Interviewer: The target is a co-chaperone DjlA N-terminal domain-containing protein from a Deltaproteobacteria bacterium. Its sequence, possibly a single domain, is: MRDARRIYELMVLTAWADGKVQAEEALAVHRIVAADPAFAQVGNKSEISRAIQKRISEKGLDASLREAASAIVEADRELAFRCCARVLSADGDLAVEDAQVLDALQELFGLSGEAVQRLMRDRNR

The starting minibinder has 66 residues: SYRARYEALKEAAEKAGLDKNEKVQTLLSAIEELLDENEEIEDEEDEKILVGMMRMLNKQLVAAAQ

The two are predicted to dock like this:
């Protein structure tokens, strides 16, 4: 993991996929962050989340998602995708909006269908 | 205060023997982090997340009592 903050920002953005953050998705983000020491250096997470909310309110979710995804270095793309898939499936279901976010990330990251299938299968690993 | 509500929920979870339950541990940790990062919860979305996590924790306590 080269840049944990950029992955954290992307996870928070994907949690906003339906226009609001649910406690279940916030808890999933917390679980991922708590399990990996690389995220300990991210800084004040509440401040980062509020900055992301402001960014979405100013330019919209789609533009914010594209910007955040472009900040993910290639070496981190598969990990970032897997983390976002885990957050979006936190309540056991993938809504249409969640699937649309993952489709957008697949395109932005240049991931093959085979890679996405593997990453979805392994998202809780 | 939200801190006082958190402490009451934590104590209730410990008395119910839920302090080692993974979901309860994760909820307590997430709530504590949010409270530690913010002296006061002023942001509306932070407050919604906090209240939602407290409701999830309370649901665990109610289920254990049944």
């Amino acid at each position: 993991m080269r840049d944990a903050r950029r992955i954290y920002e992307l996870m928070v953005l994907t949690a906003w996929a339906d226009g609001k953050v649910q406690a279940e998705e916030a808890l999933a983000v917390h679980r991922i962050v708590a399990a990996d020491p690389a995220f300990a250096q991210v800084g004040n997470k509440s401040e980062i989340s509020r900055a992301i909310q402001k960014r979405i309110s100013e330019k919209g979710l789609d533009a914010s998602l594209r910007e955040a995804a472009s900040a993910i270095v290639e070496a981190d793309r598969e990990l970032a995708f897997r983390c976002c898939a885990r957050v979006l499936s936190a309540d056991g279901d993938l809504a249409v909006e969640d699937a649309q976010v993952l489709d957008a990330l697949q395109e932005l990251f240049g991931l093959s269908g085979e890679a996405v299938q593997r990453l979805m299968r392994d998202r809780n690993r | 205060s939200y801190r006082a509500r958190y402490e009451a929920l934590k104590e209730a979870a410990e008395k119910a023997g839920l302090d080692k339950n993974e979901k309860v541990q994760t909820l307590l940790s997430a709530i504590e982090e949010l409270l530690d990062e913010n002296e006061e919860i002023e942001d509306e979305e932070d407050e919604k997340i906090l209240v939602g996590m407290m409701r999830m924790l309370n649901k665990q306590l109610v289920a254990a009592a049944q």

Where do they meet?

Designer: The structures and binding changes here are computational predictions, not observations. The binder's second and third helices cover a largely nonpolar patch formed by target W16, V21, A23, A26 and L27, beside target H30. Acidic and polar binder side chains meet target N44, K45, S46 and R50.

Interviewer: What happens with the binder mutations E33A+E45D+M53Q?

Designer: Binder E33 hydrogen-bonds to target H30, E45 rests against target W16 and Q53, and M53 grazes target A23 and L27. Predicted affinity falls sharply, and the variant has no reliable placement. Any of the mutations could be responsible.

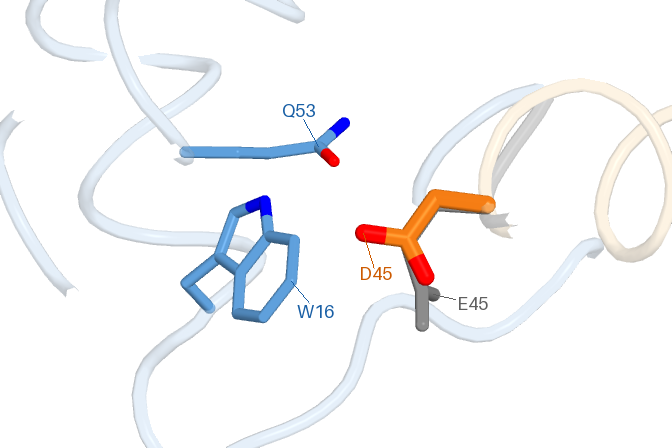
Binder E45D overlaid on the earlier pose, with the old side chain gray, the new one orange, and target W16 and Q53 blue. In every panel, a dashed line is a polar contact in that particular model; the description keeps to bonds found in a majority of the models.

Interviewer: And L34E+D46E?

Designer: Binder L34 just reaches target S46, while D46 forms a salt bridge with target R50. The result is a large predicted loss. Yet E34 hydrogen-bonds to target S46 and E46 keeps the bridge, so the contacts don't explain it.

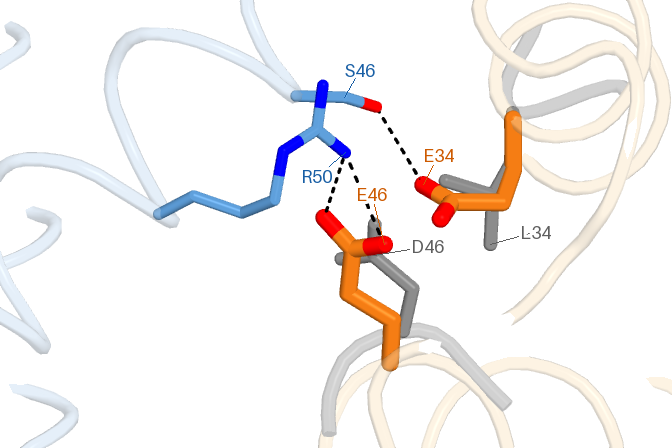
Binder L34E+D46E beside target S46 and R50.

Interviewer: What about E39P?

Designer: Binder E39 lies in the loop between the contacting helices, without a lasting target contact. The modelled interface deteriorates. Proline makes no steady contact either, but binder A30 loses its backbone hydrogen bond to target H30, while E33 gains contact with target K45. A stiffer loop may shift the neighboring helix.

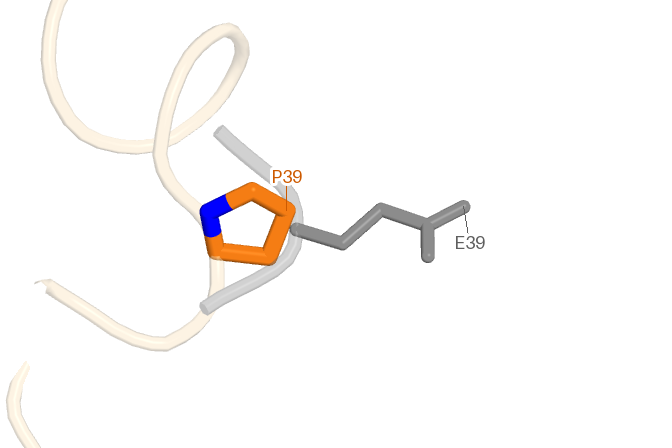
Binder E39P, with no target residue close enough to draw.

Interviewer: How does V24A+E44P+E45N fare?

Designer: Binder V24 and E44 have no steady target partners, and E45 lies against target W16 and Q53. Predicted affinity rises, and this becomes the working design. N45 keeps those neighbors, adds target V21 and hydrogen-bonds to target Q53. A neutral amide may suit this partly nonpolar spot, and proline may settle the start of the third helix, but their contributions aren't separated.

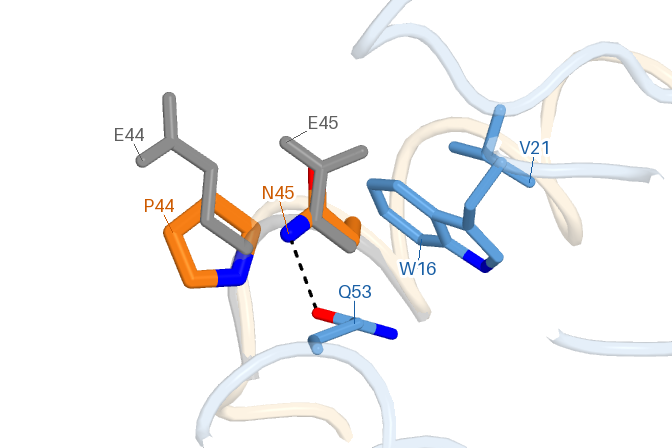
Binder E44P+E45N with target W16, V21 and Q53.

Interviewer: What does E22P do?

Designer: Binder E22, in the second helix, forms a salt bridge with target R31. This mutation is expected to hurt badly, and no dependable bound arrangement emerges. Proline removes the charge and constrains the backbone, and either could matter.

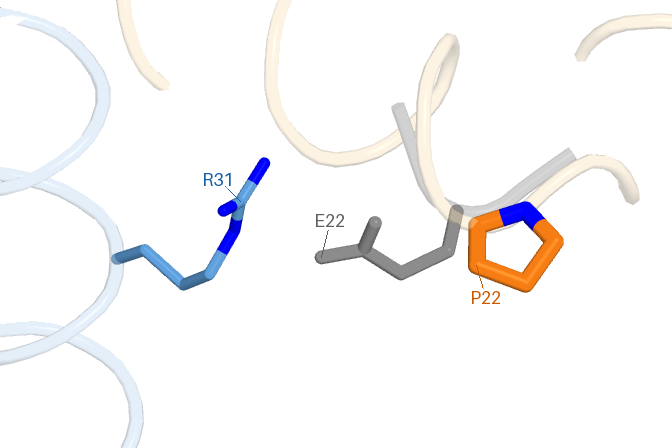
Binder E22P near target R31.

Interviewer: And A30Y+N45H+D46Q?

Designer: Binder A30 nestles against target H30 with a backbone hydrogen bond, N45 bonds to target Q53, and D46 pairs with target R50. Predicted affinity falls. Y30 adds contacts with target A26 and L27, but H45 loses its hydrogen bond, and Q46 trades the salt bridge for a hydrogen bond to target S46. The extra packing may not repay those polar losses.

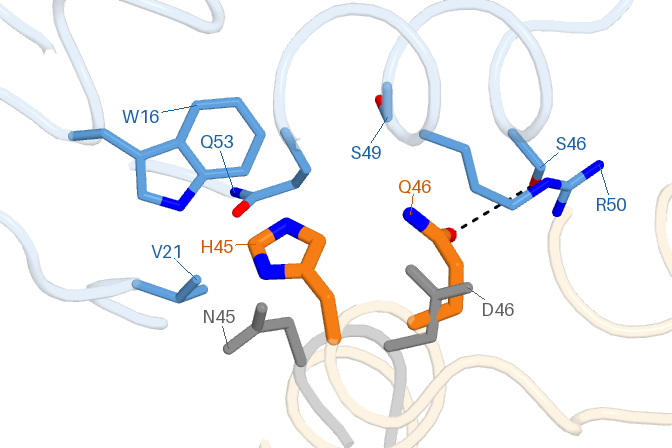
Binder N45H+D46Q with target W16, V21, S46, S49, R50 and Q53.

Interviewer: What about T26A?

Designer: Binder T26, in the second helix, leans on target L27 and R31. The modelled interface improves, so the mutation joins the working design. Alanine retains the contact with target R31, and binder K23 now reaches target L27. Alanine's stronger preference for helices may help, as may the room it frees.

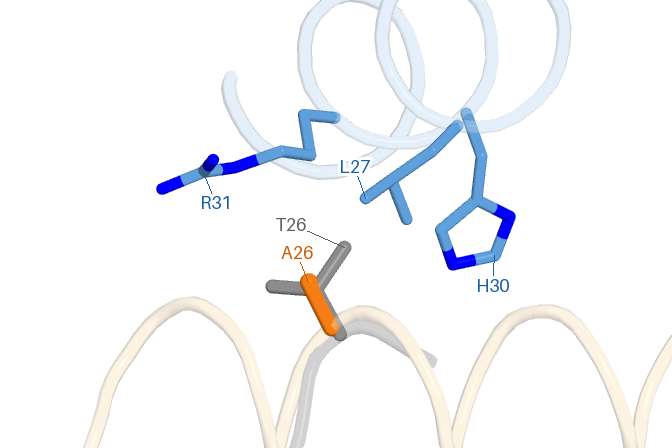
Binder T26A beside target L27, H30 and R31.

Interviewer: How does S29T+A30V+I49V compare?

Designer: Binder S29 and A30 both hydrogen-bond to target H30, and I49 covers target V21 and A26. The modelled interface deteriorates greatly. T29 and V30 still touch the histidine, but both bonds disappear, and V49 no longer reaches target A26. Branching close to the backbone may crowd the histidine, though the shortened side chain at 49 could share the blame.

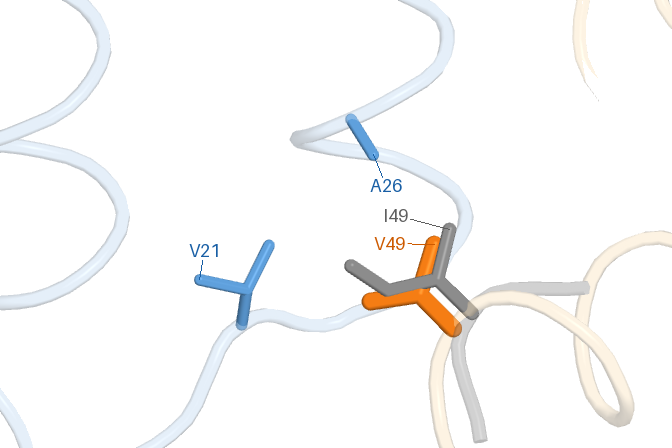
Binder I49V with target V21 and A26.

Interviewer: And A30L alone?

Designer: It replaces the alanine whose backbone bonds to target H30. The predicted loss is large. Leucine touches target A26 and H30, but the hydrogen bond is gone. I infer a problem of shape as well as size, since the bigger tyrosine preserves that bond.

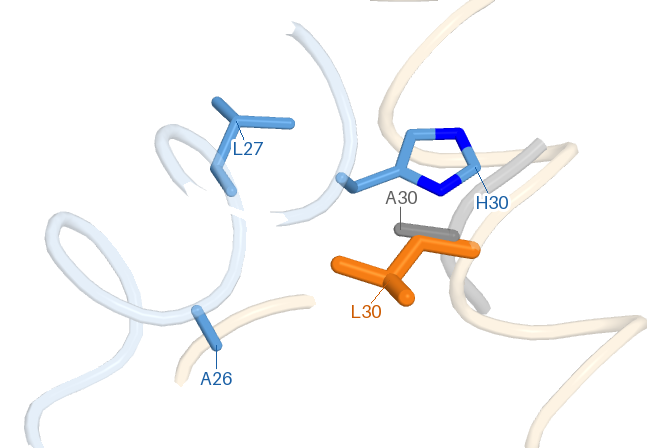
Binder A30L beside target A26, L27 and H30.

Interviewer: What happens with A26M+A30G+E37D?

Designer: Binder A26 touches target R31, and A30 meets target H30. Binder E37 lies along target N44, K45 and S46, hydrogen-bonding to the backbone of the latter two and to the serine side chain. Predicted affinity is about unchanged, and the working design stays. M26 adds target A34, G30 keeps its backbone bond but loses packing, and D37 preserves the bonds to the target backbone. Keeping those bonds may be enough, or gains and losses may cancel.

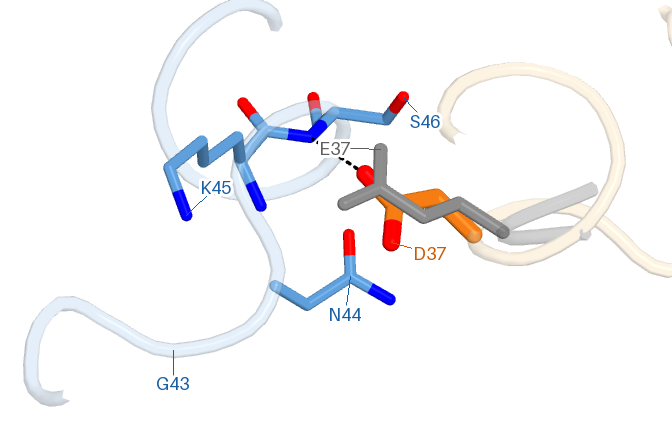
Binder E37D with target G43, N44, K45 and S46.

Interviewer: And E22D+A30S+E37Q?

Designer: In the working design, E22 only brushes target R31, A30 bonds to target H30, and E37 holds target K45 and S46. Predicted affinity drops steeply. The variant cannot be placed with confidence, so no particular contact explains the loss. Even conservative substitutions can be costly together.

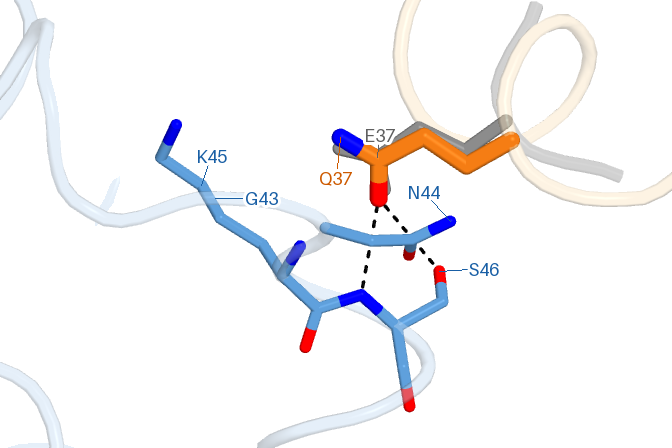
Binder E37Q near target G43, N44, K45 and S46.

Interviewer: What does E33A do by itself?

Designer: Binder E33 now rests on target H30 and forms a salt bridge with target K45. The modelled interface holds roughly level, and the mutation isn't kept. Alanine loses the bridge and scarcely reaches the histidine, while binder E37 rearranges its contacts. That bridge appears dispensable.

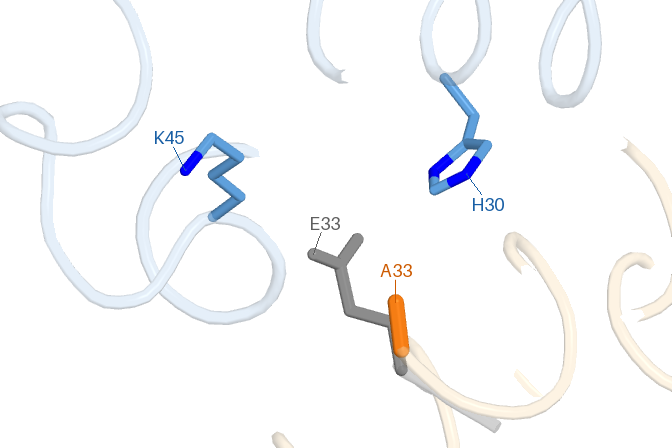
Binder E33A with target H30 and K45.

Interviewer: How about D43N+G52F?

Designer: Binder D43, in the loop, lightly touches target R50 and Q53, and G52 skims target A23. The pair is expected to hurt severely, leaving no trustworthy bound structure. Phenylalanine may not fit where glycine sits, or the lost charge near target R50 may matter.

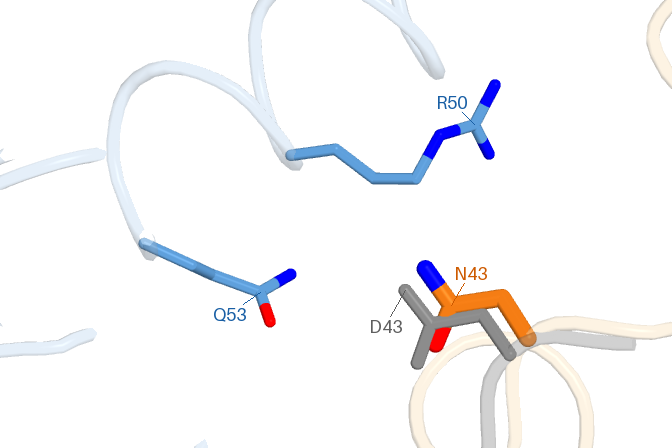
Binder D43N overlaid on the earlier pose, with target R50 and Q53.

Interviewer: And E37K?

Designer: This replaces the glutamate bonded to target K45 and S46, and brings a predicted loss. Lysine makes only glancing contact with them, and binder N38 loses its hydrogen bond to target S46. A lysine side chain cannot accept hydrogen bonds from backbone amides, and its charge probably sits poorly beside target K45.

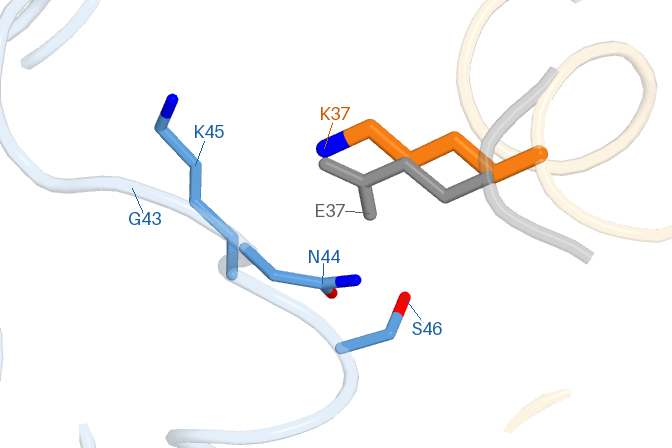
Binder E37K beside target G43, N44, K45 and S46.

Interviewer: What about E37Q+M53I?

Designer: Binder E37 has that same network, while M53 just reaches target A23. Predicted affinity falls a long way. Q37 keeps the backbone bonds but loses the bond to the side chain of target S46, and binder N38 lets go of target R50. Isoleucine makes no more contact than methionine. The missing charge may contribute, but so may isoleucine's branching within a helix.

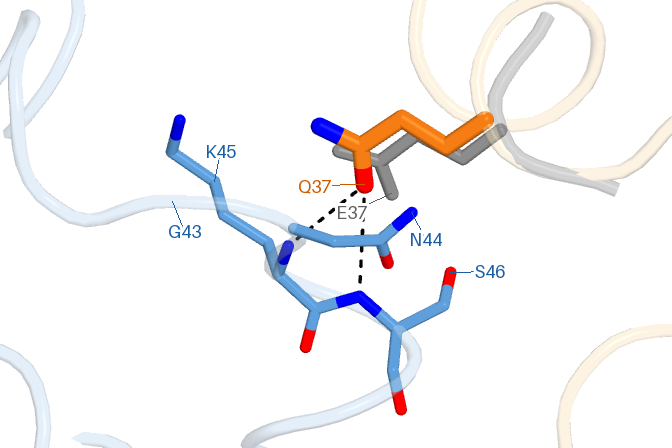
Binder E37Q with target G43, N44, K45 and S46.

Interviewer: And K23R+M53Y?

Designer: Binder K23 forms a salt bridge with target E24 and lies against target L27, while M53 hardly engages target A23. This gives a predicted gain and becomes the working design. R23 keeps the bridge but leaves the leucine. Y53 spreads over target A23, A26 and L27 and hydrogen-bonds to the backbone of target A26. Binder I49 also gains target W16, and M56 gains target L27. Tyrosine plausibly fills an underused space, though no variant separates it from the arginine.

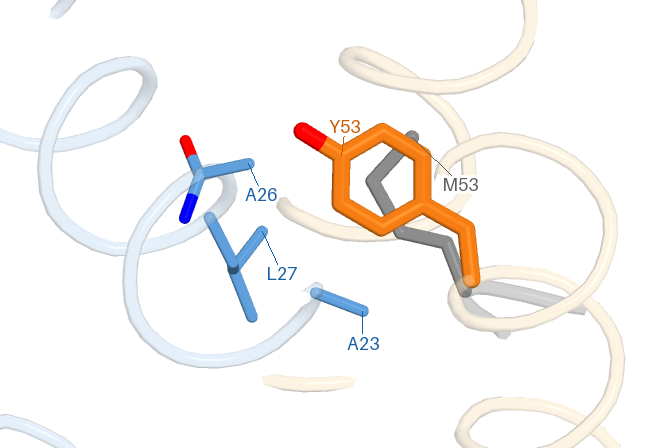
Binder M53Y with target A23, A26 and L27.

Interviewer: Which design comes out best overall?

Designer: That one, carrying K23R+V24A+T26A+E44P+E45N+M53Y. Its predicted affinity is far above the start's, and its interface is modelled with confidence. Its sequence is: SYRARYEALKEAAEKAGLDKNERAQALLSAIEELLDENEEIEDPNDEKILVGYMRMLNKQLVAAAQ

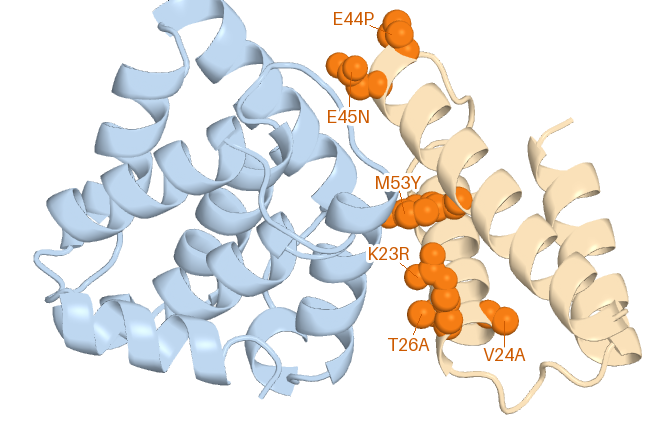
The final complex, with the target pale blue, the binder pale orange, and side chains that differ from the start as orange spheres.

Interviewer: So what does this target want from a binder?

Designer: The predictions favor nonpolar coverage bordered by well-placed polar contacts. Binder I49, Y53 and M56 cover the patch around target V21, A23, A26 and L27, joined by the binder's own L27. Binder S29 and A30 hold target H30 through hydrogen bonds, with alanine the best-supported choice at 30.

They also favor an acidic side chain at binder 37, facing target K45 and S46, and keeping binder N38 and D46 against target R50. Asparagine at binder 45, alanine at 26 and a positive residue at 23, opposite target E24, complete the preferred design, while binder 33 tolerates alanine.

The predictions argue against leucine at binder 30, lysine at 37, and proline at 22 or 39, although proline is accommodated at 44. Valine at binder 30, glutamine at 37 and phenylalanine at 52 are also suspect, but appear only alongside other mutations.